The target is a glycosyltransferase from Cyclobacteriaceae, or possibly one domain of it. The site is largely helical, with hydrophobic side chains lying among lysines, arginines and polar loops, and the binder is a 93-residue minibinder that lays two helices against it. All the structures and outcomes here are model predictions, so experiments might tell a different story.

Target sequence: MKISIIIPSQNNTEYVGELLIYLKANISEYQLEEIIIVNDFEDKQFKKLAEKAHAKLYIFKDSNHKLKAEAGAFEAKGEILYFIKPGHFPPKYFAERIITAVKLKNELGSLYHPIIARVCKFCNWVWMDRLVLILSPMSNFFIVKKIFLLSGGLRYDGQTSSFSQFLKKKEFRFTFGLIQ

Starting binder: NPMTDEEKRKLMLEDKVEFVGLMREVVRIMYENNPDPDEELKEELKELLRKFMADFAGYLRRIIEGSPGLNGLAEELIEEASEAVEELVEELN

Folding the sequences together gives this model.
Amino acid sequence: MKISIIIPSQNNTEYVGELLIYLKANISEYQLEEIIIVNDFEDKQFKKLAEKAHAKLYIFKDSNHKLKAEAGAFEAKGEILYFIKPGHFPPKYFAERIITAVKLKNELGSLYHPIIARVCKFCNWVWMDRLVLILSPMSNFFIVKKIFLLSGGLRYDGQTSSFSQFLKKKEFRFTFGLIQ
Amino acid sequence: NPMTDEEKRKLMLEDKVEFVGLMREVVRIMYENNPDPDEELKEELKELLRKFMADFAGYLRRIIEGSPGLNGLAEELIEEASEAVEELVEELN
């Protein structure tokens, strides 16, 4: 069971370069299917960066990072998709946590901030899947590829949209992964 | 072991402060993770904050079951929390 990591970018070579170094040190070849970078523009330095890291580079000319992430997801071949929010880094042990969660039948989730547990002191559990999606609609977010395709994509994240209604109609298990 | 009315009063005051602080923190984290949120994300968070406010009102009402002398305090705290939540909703506009 392998992860396709999807990195939407607005030609930020410094951030993506640092992220790629971090990823190579924090995910093994047995856990990683591919790294997919989706950039606004074709850029010589950016192309060299992707080649050095053995990452796949796609061009999608749109400022909307959700659409870029979606374009990358349709090219992905891994069983699990992991979306990196621009400017963010995955937590330590993210690959093991994601694969373990999927093996336990959690089909989507986020390695979220611990605020979720604090909110649950006062608030009904029924809202927590929506809170996770709102707090991290494109932030470091994993989903089983088959479920992503059934949902129709990410452009309806964080809304009373067909994606939110799709999740409510299906008995999906969410992981609220602990952020160290 | 049932709480006294004075213990309930202290808990409700502390929990109102904590709940309002959490709602502010939720909004802050949303912006931290999405610095340029679209209108659809903002509307979803507004709806969710209102659902959390309703849940918090229910939480306070459960604390005062069997303590009718605390009804006035519960309503006051619910109104104060509701005002704070509506300020957050307005900030999202």
């Amino acid at each position: 069971m392998k992860i396709s990591i999807i990195i939407p970018s607005q030609n930020n070579t410094e951030y993506v370069g640092e992220l790629l170094i971090y990823l190579k040190a924090n995910i093994s070849e047995y856990q990683l299917e591919e790294i997919i970078i989706v950039n606004d523009f074709e850029d010589k330095q950016f192309k060299k960066l992707a080649e050095k890291a053995h990452a796949k580079l796609y061009i999608f000319k749109d400022s909307n990072h959700k659409l870029k992430a979606e374009a990358g997801a349709f090219e992905a071949k891994g069983e699990i998709l992991y979306f990196i929010k621009p400017g963010h880094f995955p937590p330590k042990y993210f690959a093991e946590r994601i694969i373990t969660a999927v093996k336990l039948k959690n089909e989507l989730g986020s390695l979220y901030h611990p605020i979720i547990a604090r909110v649950c002191k006062f608030c009904n559990w029924v809202w927590m899947d929506r809170l996770v999606l709102i707090l991290s609609p494109m932030s470091n977010f994993f989903i089983v590829k088959k479920i992503f395709l059934l949902s129709g994509g990410l452009r309806y994240d964080g809304q009373t949209s067909s994606f939110s209604q799709f999740l409510k109609k299906k008995e999906f298990r969410f992981t609220f992964g602990l952020i160290q | 072991n049932p709480m006294t009315d004075e213990e309930k009063r202290k808990l409700m005051l502390e929990d109102k402060v904590e709940f309002v602080g959490l709602m502010r923190e939720v909004v802050r984290i949303m912006y931290e993770n999405n610095p340029d949120p679209d209108e659809e994300l903002k509307e979803e968070l507004k709806e969710l904050l209102r659902k959390f406010m309703a849940d918090f009102a229910g939480y306070l009402r459960r604390i005062i079951e069997g303590s009718p002398g605390l009804n006035g305090l519960a309503e006051e705290l619910i109104e104060e929390a509701s005002e704070a939540v509506e300020e957050l909703v307005e900030e999202l506009n």

Residues after "the target's" and all contact partners belong to the target, while substitutions are always in the binder. The starting design is the first lead.

The first mutant changes I to E at position 29, in helix 1, and E to A at position 40, in helix 2. I29 packs against the target's I115 and L135, while E40 has no stable partner. Under these substitutions, predicted binding is better, and both carry forward. E29 keeps the L135 contact and forms a salt bridge with K85, while A40 only grazes the target. Pairing an acid with that lysine plausibly helps, though the two effects cannot be separated here.

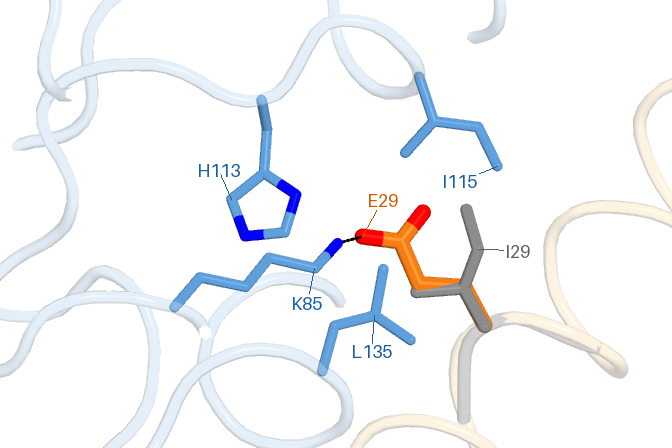
I to E at position 29 near the target's K85, H113, I115 and L135, with the old side chain gray, the new one orange and target residues blue. Each close-up shows one of several predicted models, with close polar atoms joined by dashes; some don't hold up in repeat predictions, and the text doesn't count them.

Next come N to S at position 1 and F to A at position 52. N1 makes no lasting contact, while F52, in helix 2, lies against the target's V119, C123, W127, M128 and L131. Predicted affinity increases, and this mutant becomes the current lead. S1 stays out of the interface and A52 touches only W127. Lost packing does not readily explain a gain. Perhaps the smaller residue lets the helices settle differently, but neither substitution is tested alone.

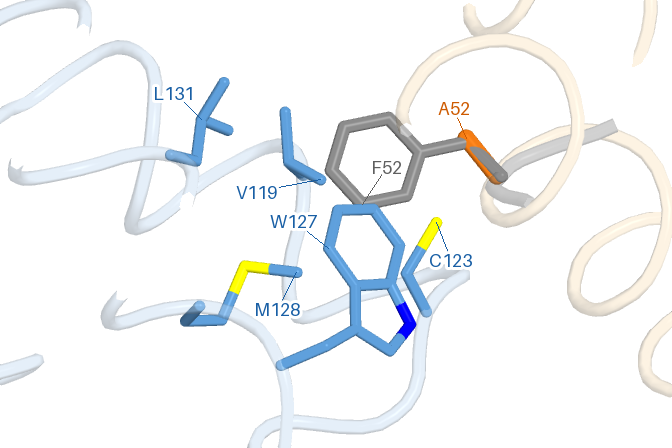
F to A at position 52, with the target's V119, C123, W127, M128 and L131.

Another mutant pairs E to S at position 29 with E to A at position 44. In the current lead, E29 bridges to the target's K85, hydrogen bonds to H113 and packs against H113, I115 and L135. E44, in helix 2, bridges to R130 and K168 and rests on I134. The mutant is predicted to bind far less strongly. Both short replacements merely brush the surface, and the binder's loop residues N34 and D38 lose hydrogen bonds. The missing salt bridges are the likely cost, in unknown shares.

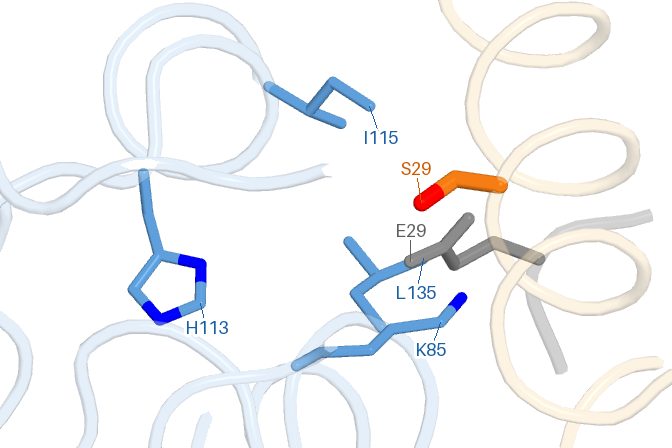
E to S at position 29, with the target's K85, H113, I115 and L135.

If E to L at position 44 is introduced alone, replacing the partner of the target's R130 and K168, the predicted verdict is a large impairment. L44 packs against I134 and K168 but cannot form salt bridges. Hydrophobic contact seems a poor substitute for negative charge between these basic residues.

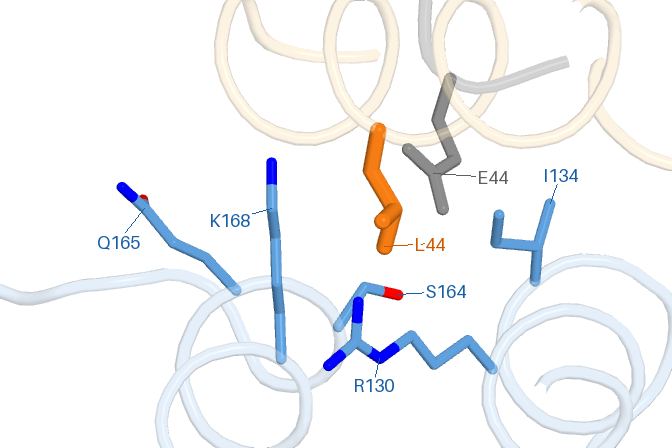
E to L at position 44, with the target's R130, I134 and K168.

In helix 1, V to L at position 26 joins E to I at position 29. V26 sits loosely beside the target's I115, V119, L131 and L135, and E29 holds K85 and H113. With this pair, the modelled interaction is badly undermined. L26 packs more fully and I29 lies against I115 and L135, but the links to K85 and H113 are gone. The added packing apparently cannot make up for them.

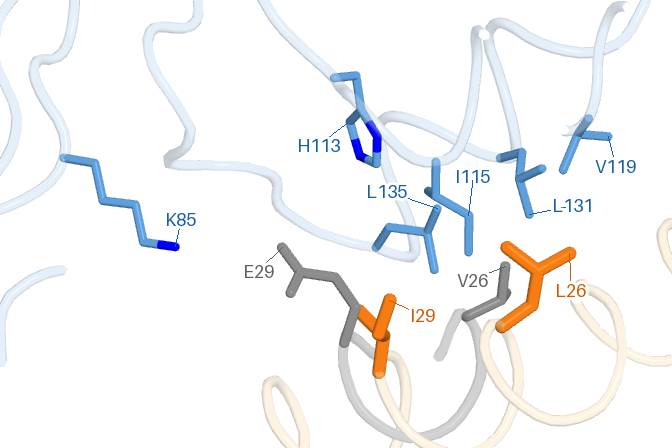
V to L at position 26 and E to I at position 29, with the target's K85, H113, I115, L131 and L135.

The next mutant has M to R at position 30 and L to F at position 48. M30, in helix 1, touches the target's I134, and L48, in helix 2, touches W127, R130 and L131. Following these substitutions, the binder is expected to hold far less tightly. Its placement is too uncertain to read contacts from. A charge against I134 or a bulky ring in a snug space could each be responsible.

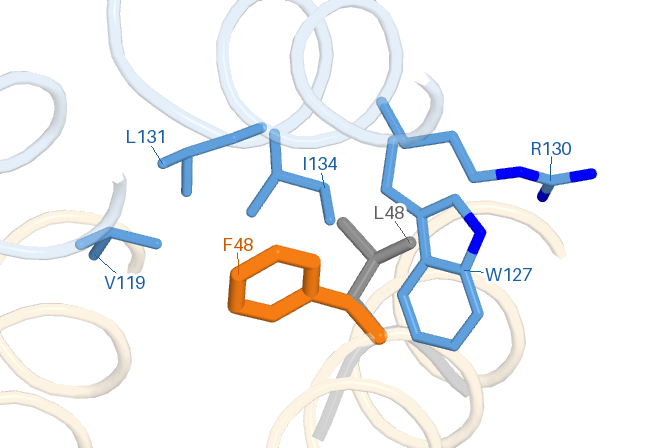
L to F at position 48, with the target's W127, R130, L131 and I134.

Now E to I at position 29 appears alone, restoring the starting residue where glutamate meets the target's K85 and H113. Under this substitution, predicted binding is far worse. I29 packs against I115 and L135 without any polar bond, and contacts from the binder's N34 and D38 also slip. This isolates the value of E29 and suggests it contributed to the first mutant's gain.

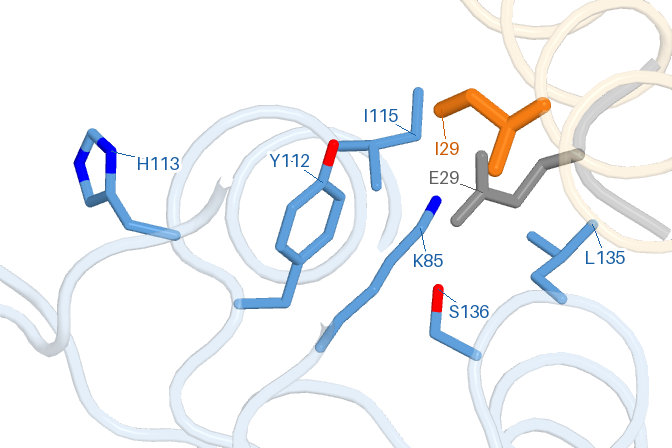
E to I at position 29, with the target's K85, H113, I115 and L135.

Helix 2 then takes E to D at position 47 and Y to R at position 59. E47 forms a salt bridge with the target's R130, and Y59 leans on F122. Computed affinity decreases relative to the current lead. D47 keeps the bridge, and R59 still touches F122 and adds a hydrogen bond to the backbone of K121. It also brings positive charge close to that lysine, a possible cost, though the shorter acid may contribute too.

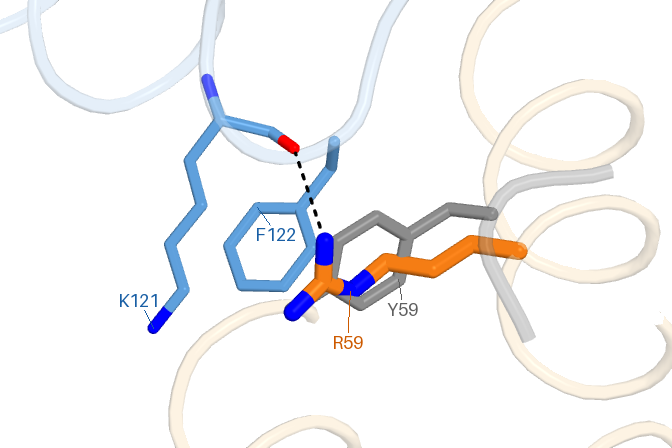
Y to R at position 59, with the target's K121 and F122.

Consider L to Y at position 22 with K to F at position 51. L22, in helix 1, nestles against the target's R118, V119 and F122. K51, in helix 2, lies on W127 near the like charge of R130. This mutant is predicted to bind less strongly. F51 keeps the W127 contact and removes the repulsion, while Y22 loses V119. Tyrosine may fit poorly here, but either ring could be the cause.

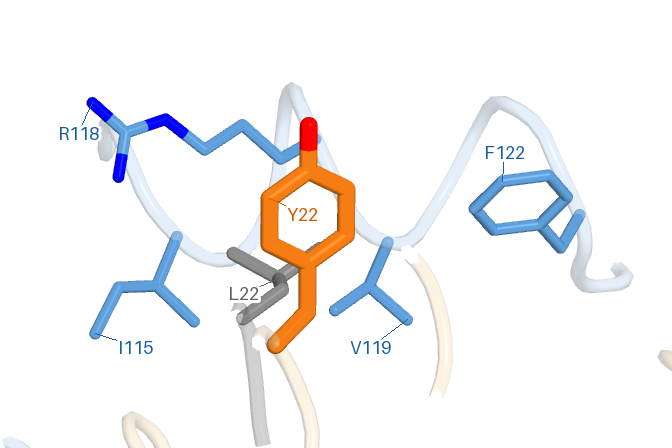
L to Y at position 22, with the target's R118, V119 and F122.

Another mutant combines A to S at position 40 with E to K at position 44. A40 skims the target's S161 and Q165, while E44 pairs with R130 and K168. If both are introduced, the prediction is a large impairment. S40 only brushes T160, and K44 replaces the salt bridges with a positive charge beside K168. That reversal is the likelier cause, in keeping with the alanine and leucine results at position 44.

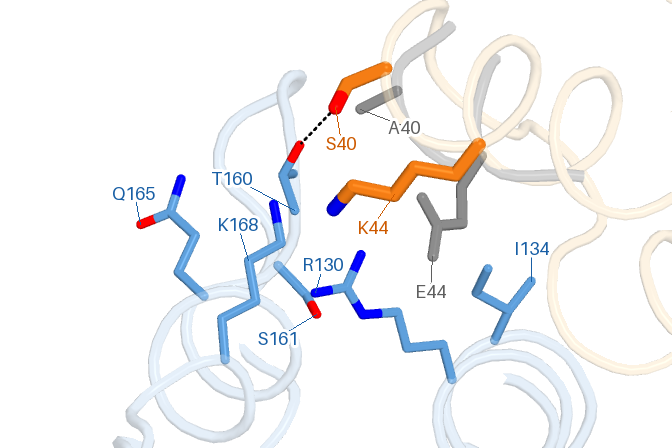
A to S at position 40 and E to K at position 44, with the target's R130, I134, T160, S161 and K168.

Next are N to Y at position 34, in the loop between the helices, and A to P at position 52. N34 hydrogen bonds to the target's K66, T160 and the backbone of I134, and A52 touches W127. Due to this pair, the predicted interaction is weakened. Y34 keeps the backbone bond and packs on I134 but loses K66 and T160. P52 still meets W127, yet proline tends to distort a helix, so both are suspects.

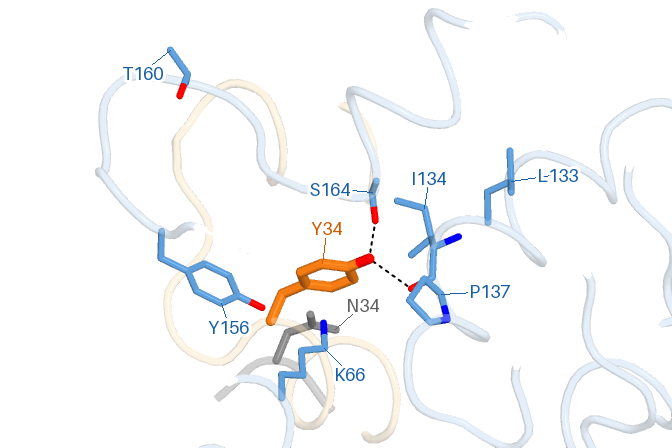
N to Y at position 34, with the target's K66, I134 and T160.

In helix 1 comes N to E at position 33, where the asparagine's only steady contact is a hydrogen bond from its backbone to the target's K66. Following this substitution, the binder is expected to bind more tightly, and it becomes the current lead. E33 keeps that bond, adds hydrogen bonds to H65 and S139, packs against K66 and L135, and joins E29 in pairing with K85. Its greater reach and negative charge appear well matched to this polar, basic corner.

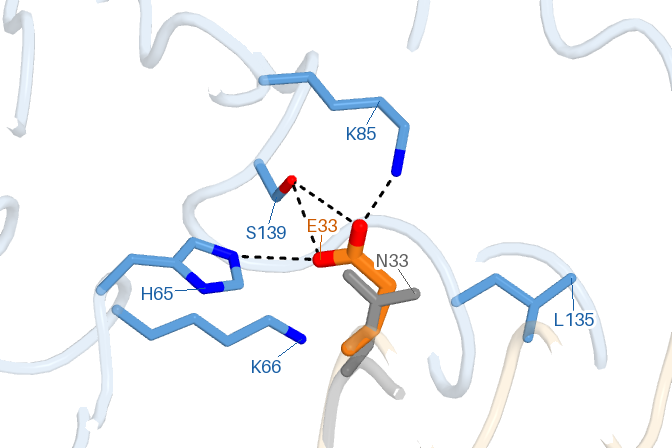
N to E at position 33, with the target's H65, K66, K85, L135 and S139.

E to N at position 33 with A to E at position 40 restores two starting residues. E33 engages the target's H65, K66, K85, L135 and S139, while A40 just grazes S161. Under these substitutions, modelled binding is far worse. N33 hydrogen bonds to S139 and the L135 backbone but misses H65 and K85, and E40 gains contacts with S161 and Q165. Losing E33 probably explains part of the drop. Its size hints that E40 also costs something, though the contacts do not show why.

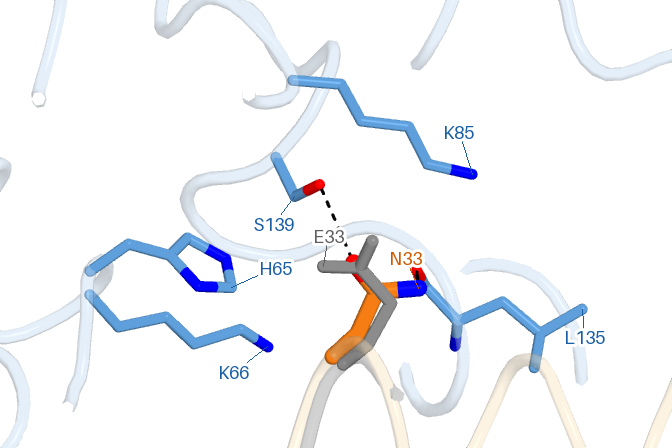
E to N at position 33, with the target's H65, K66, K85, L135 and S139.

With E to Y at position 33, a ring replaces the acid that reaches the target's H65, K85 and S139. Predicted affinity falls below that of the current lead. Y33 packs against H65, L135 and S139 and keeps the backbone bond to K66, but the salt bridge and side-chain hydrogen bonds vanish. Filling the space seems to matter less than supplying the carboxylate.

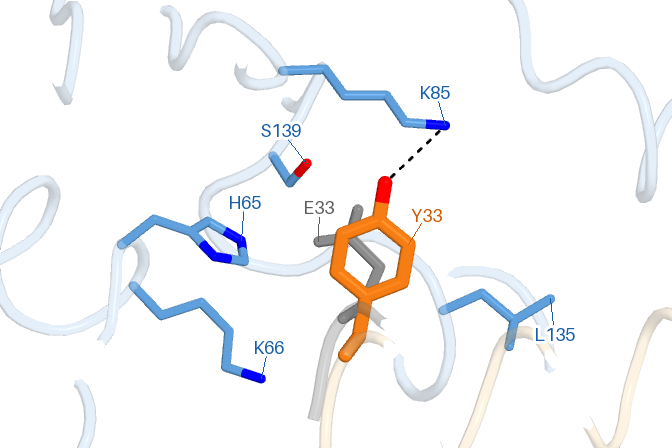
E to Y at position 33, with the target's H65, K66, K85, L135 and S139.

E to R at position 29 replaces the glutamate that pairs with the target's K85 and lies against H113, I115 and L135. This mutant is predicted to bind far less strongly. R29 retains I115 and L135 but loses K85 and H113, and the binder's E33 lets go of S139. As with serine and isoleucine, the missing negative charge is the likely problem.

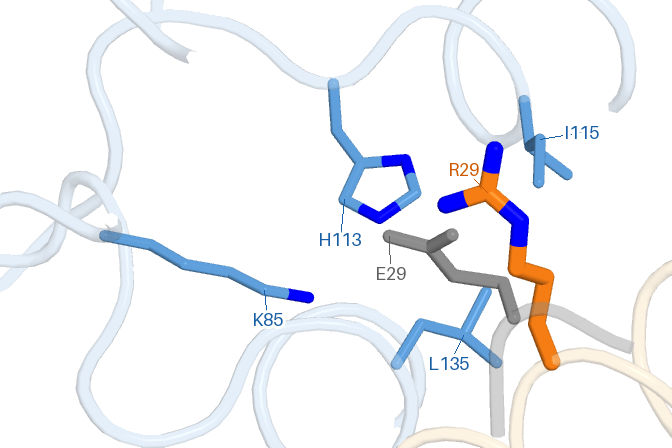
E to R at position 29, with the target's K85, H113, I115 and L135.

If L to Y at position 41 is introduced, enlarging a helix 2 residue that rests on the target's I134, the computed verdict is a large impairment. Y41 keeps I134 and reaches T160 and S161. However, the binder's N34 and L45 lose their hold on I134, and D38 loses a hydrogen bond to Q159. The ring may be nudging its neighbors out of place.

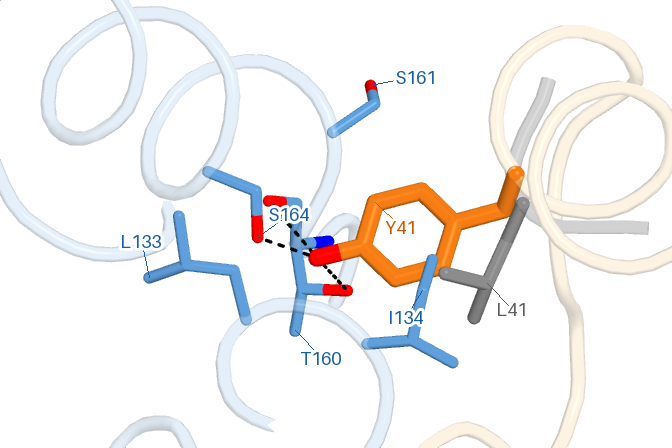
L to Y at position 41, with the target's I134, T160 and S161.

The best design overall carries S1, E29, E33, A40 and A52. Its predicted binding is far better than the starting binder's, and its interface is modelled with confidence.

Final binder: SPMTDEEKRKLMLEDKVEFVGLMREVVREMYEENPDPDEALKEELKELLRKAMADFAGYLRRIIEGSPGLNGLAEELIEEASEAVEELVEELN

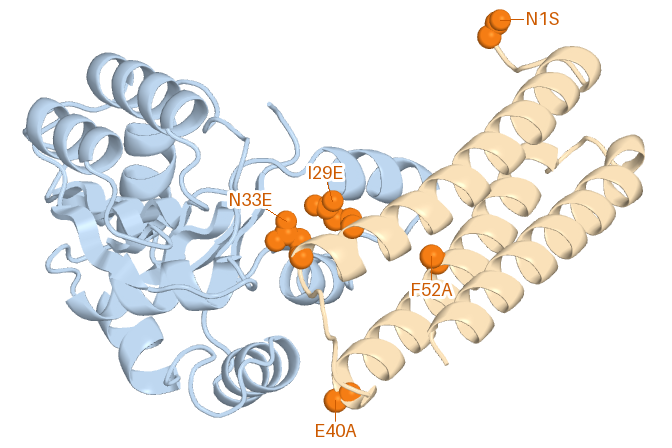
The final complex, with the target pale blue, the binder pale orange and side chains that differ from the start as orange spheres.

Against this target, the predictions most clearly favor glutamates at binder positions 29 and 33, facing the target's K85, and at position 44, between R130 and K168. Every replacement tried at these positions, whether neutral or positive, comes with weaker predicted binding. The binder's D15, E18, E25 and E47 make further salt bridges to K121, R118 and R130, though their individual worth is untested.

Among these charges, the favored design keeps moderately sized hydrophobic side chains: M30, L41 and L45 on the target's I134, L48 on W127 and L131, and L22 beside V119. Binder aromatics F19, F56 and Y59 gather on F122, while N34 and D38 supply hydrogen bonds from the loop. Alanine serves at positions 40 and 52, although neither is tested alone.

The predictions argue against trading the key acids for hydrophobic packing, and against tyrosine at position 41. Paired substitutions also suggest caution with new rings at positions 22, 34, 48 and 51, arginine at 30 or 59, and proline in helix 2. Overall, they favor a close fit with acids placed against the target's basic residues over simply adding contact.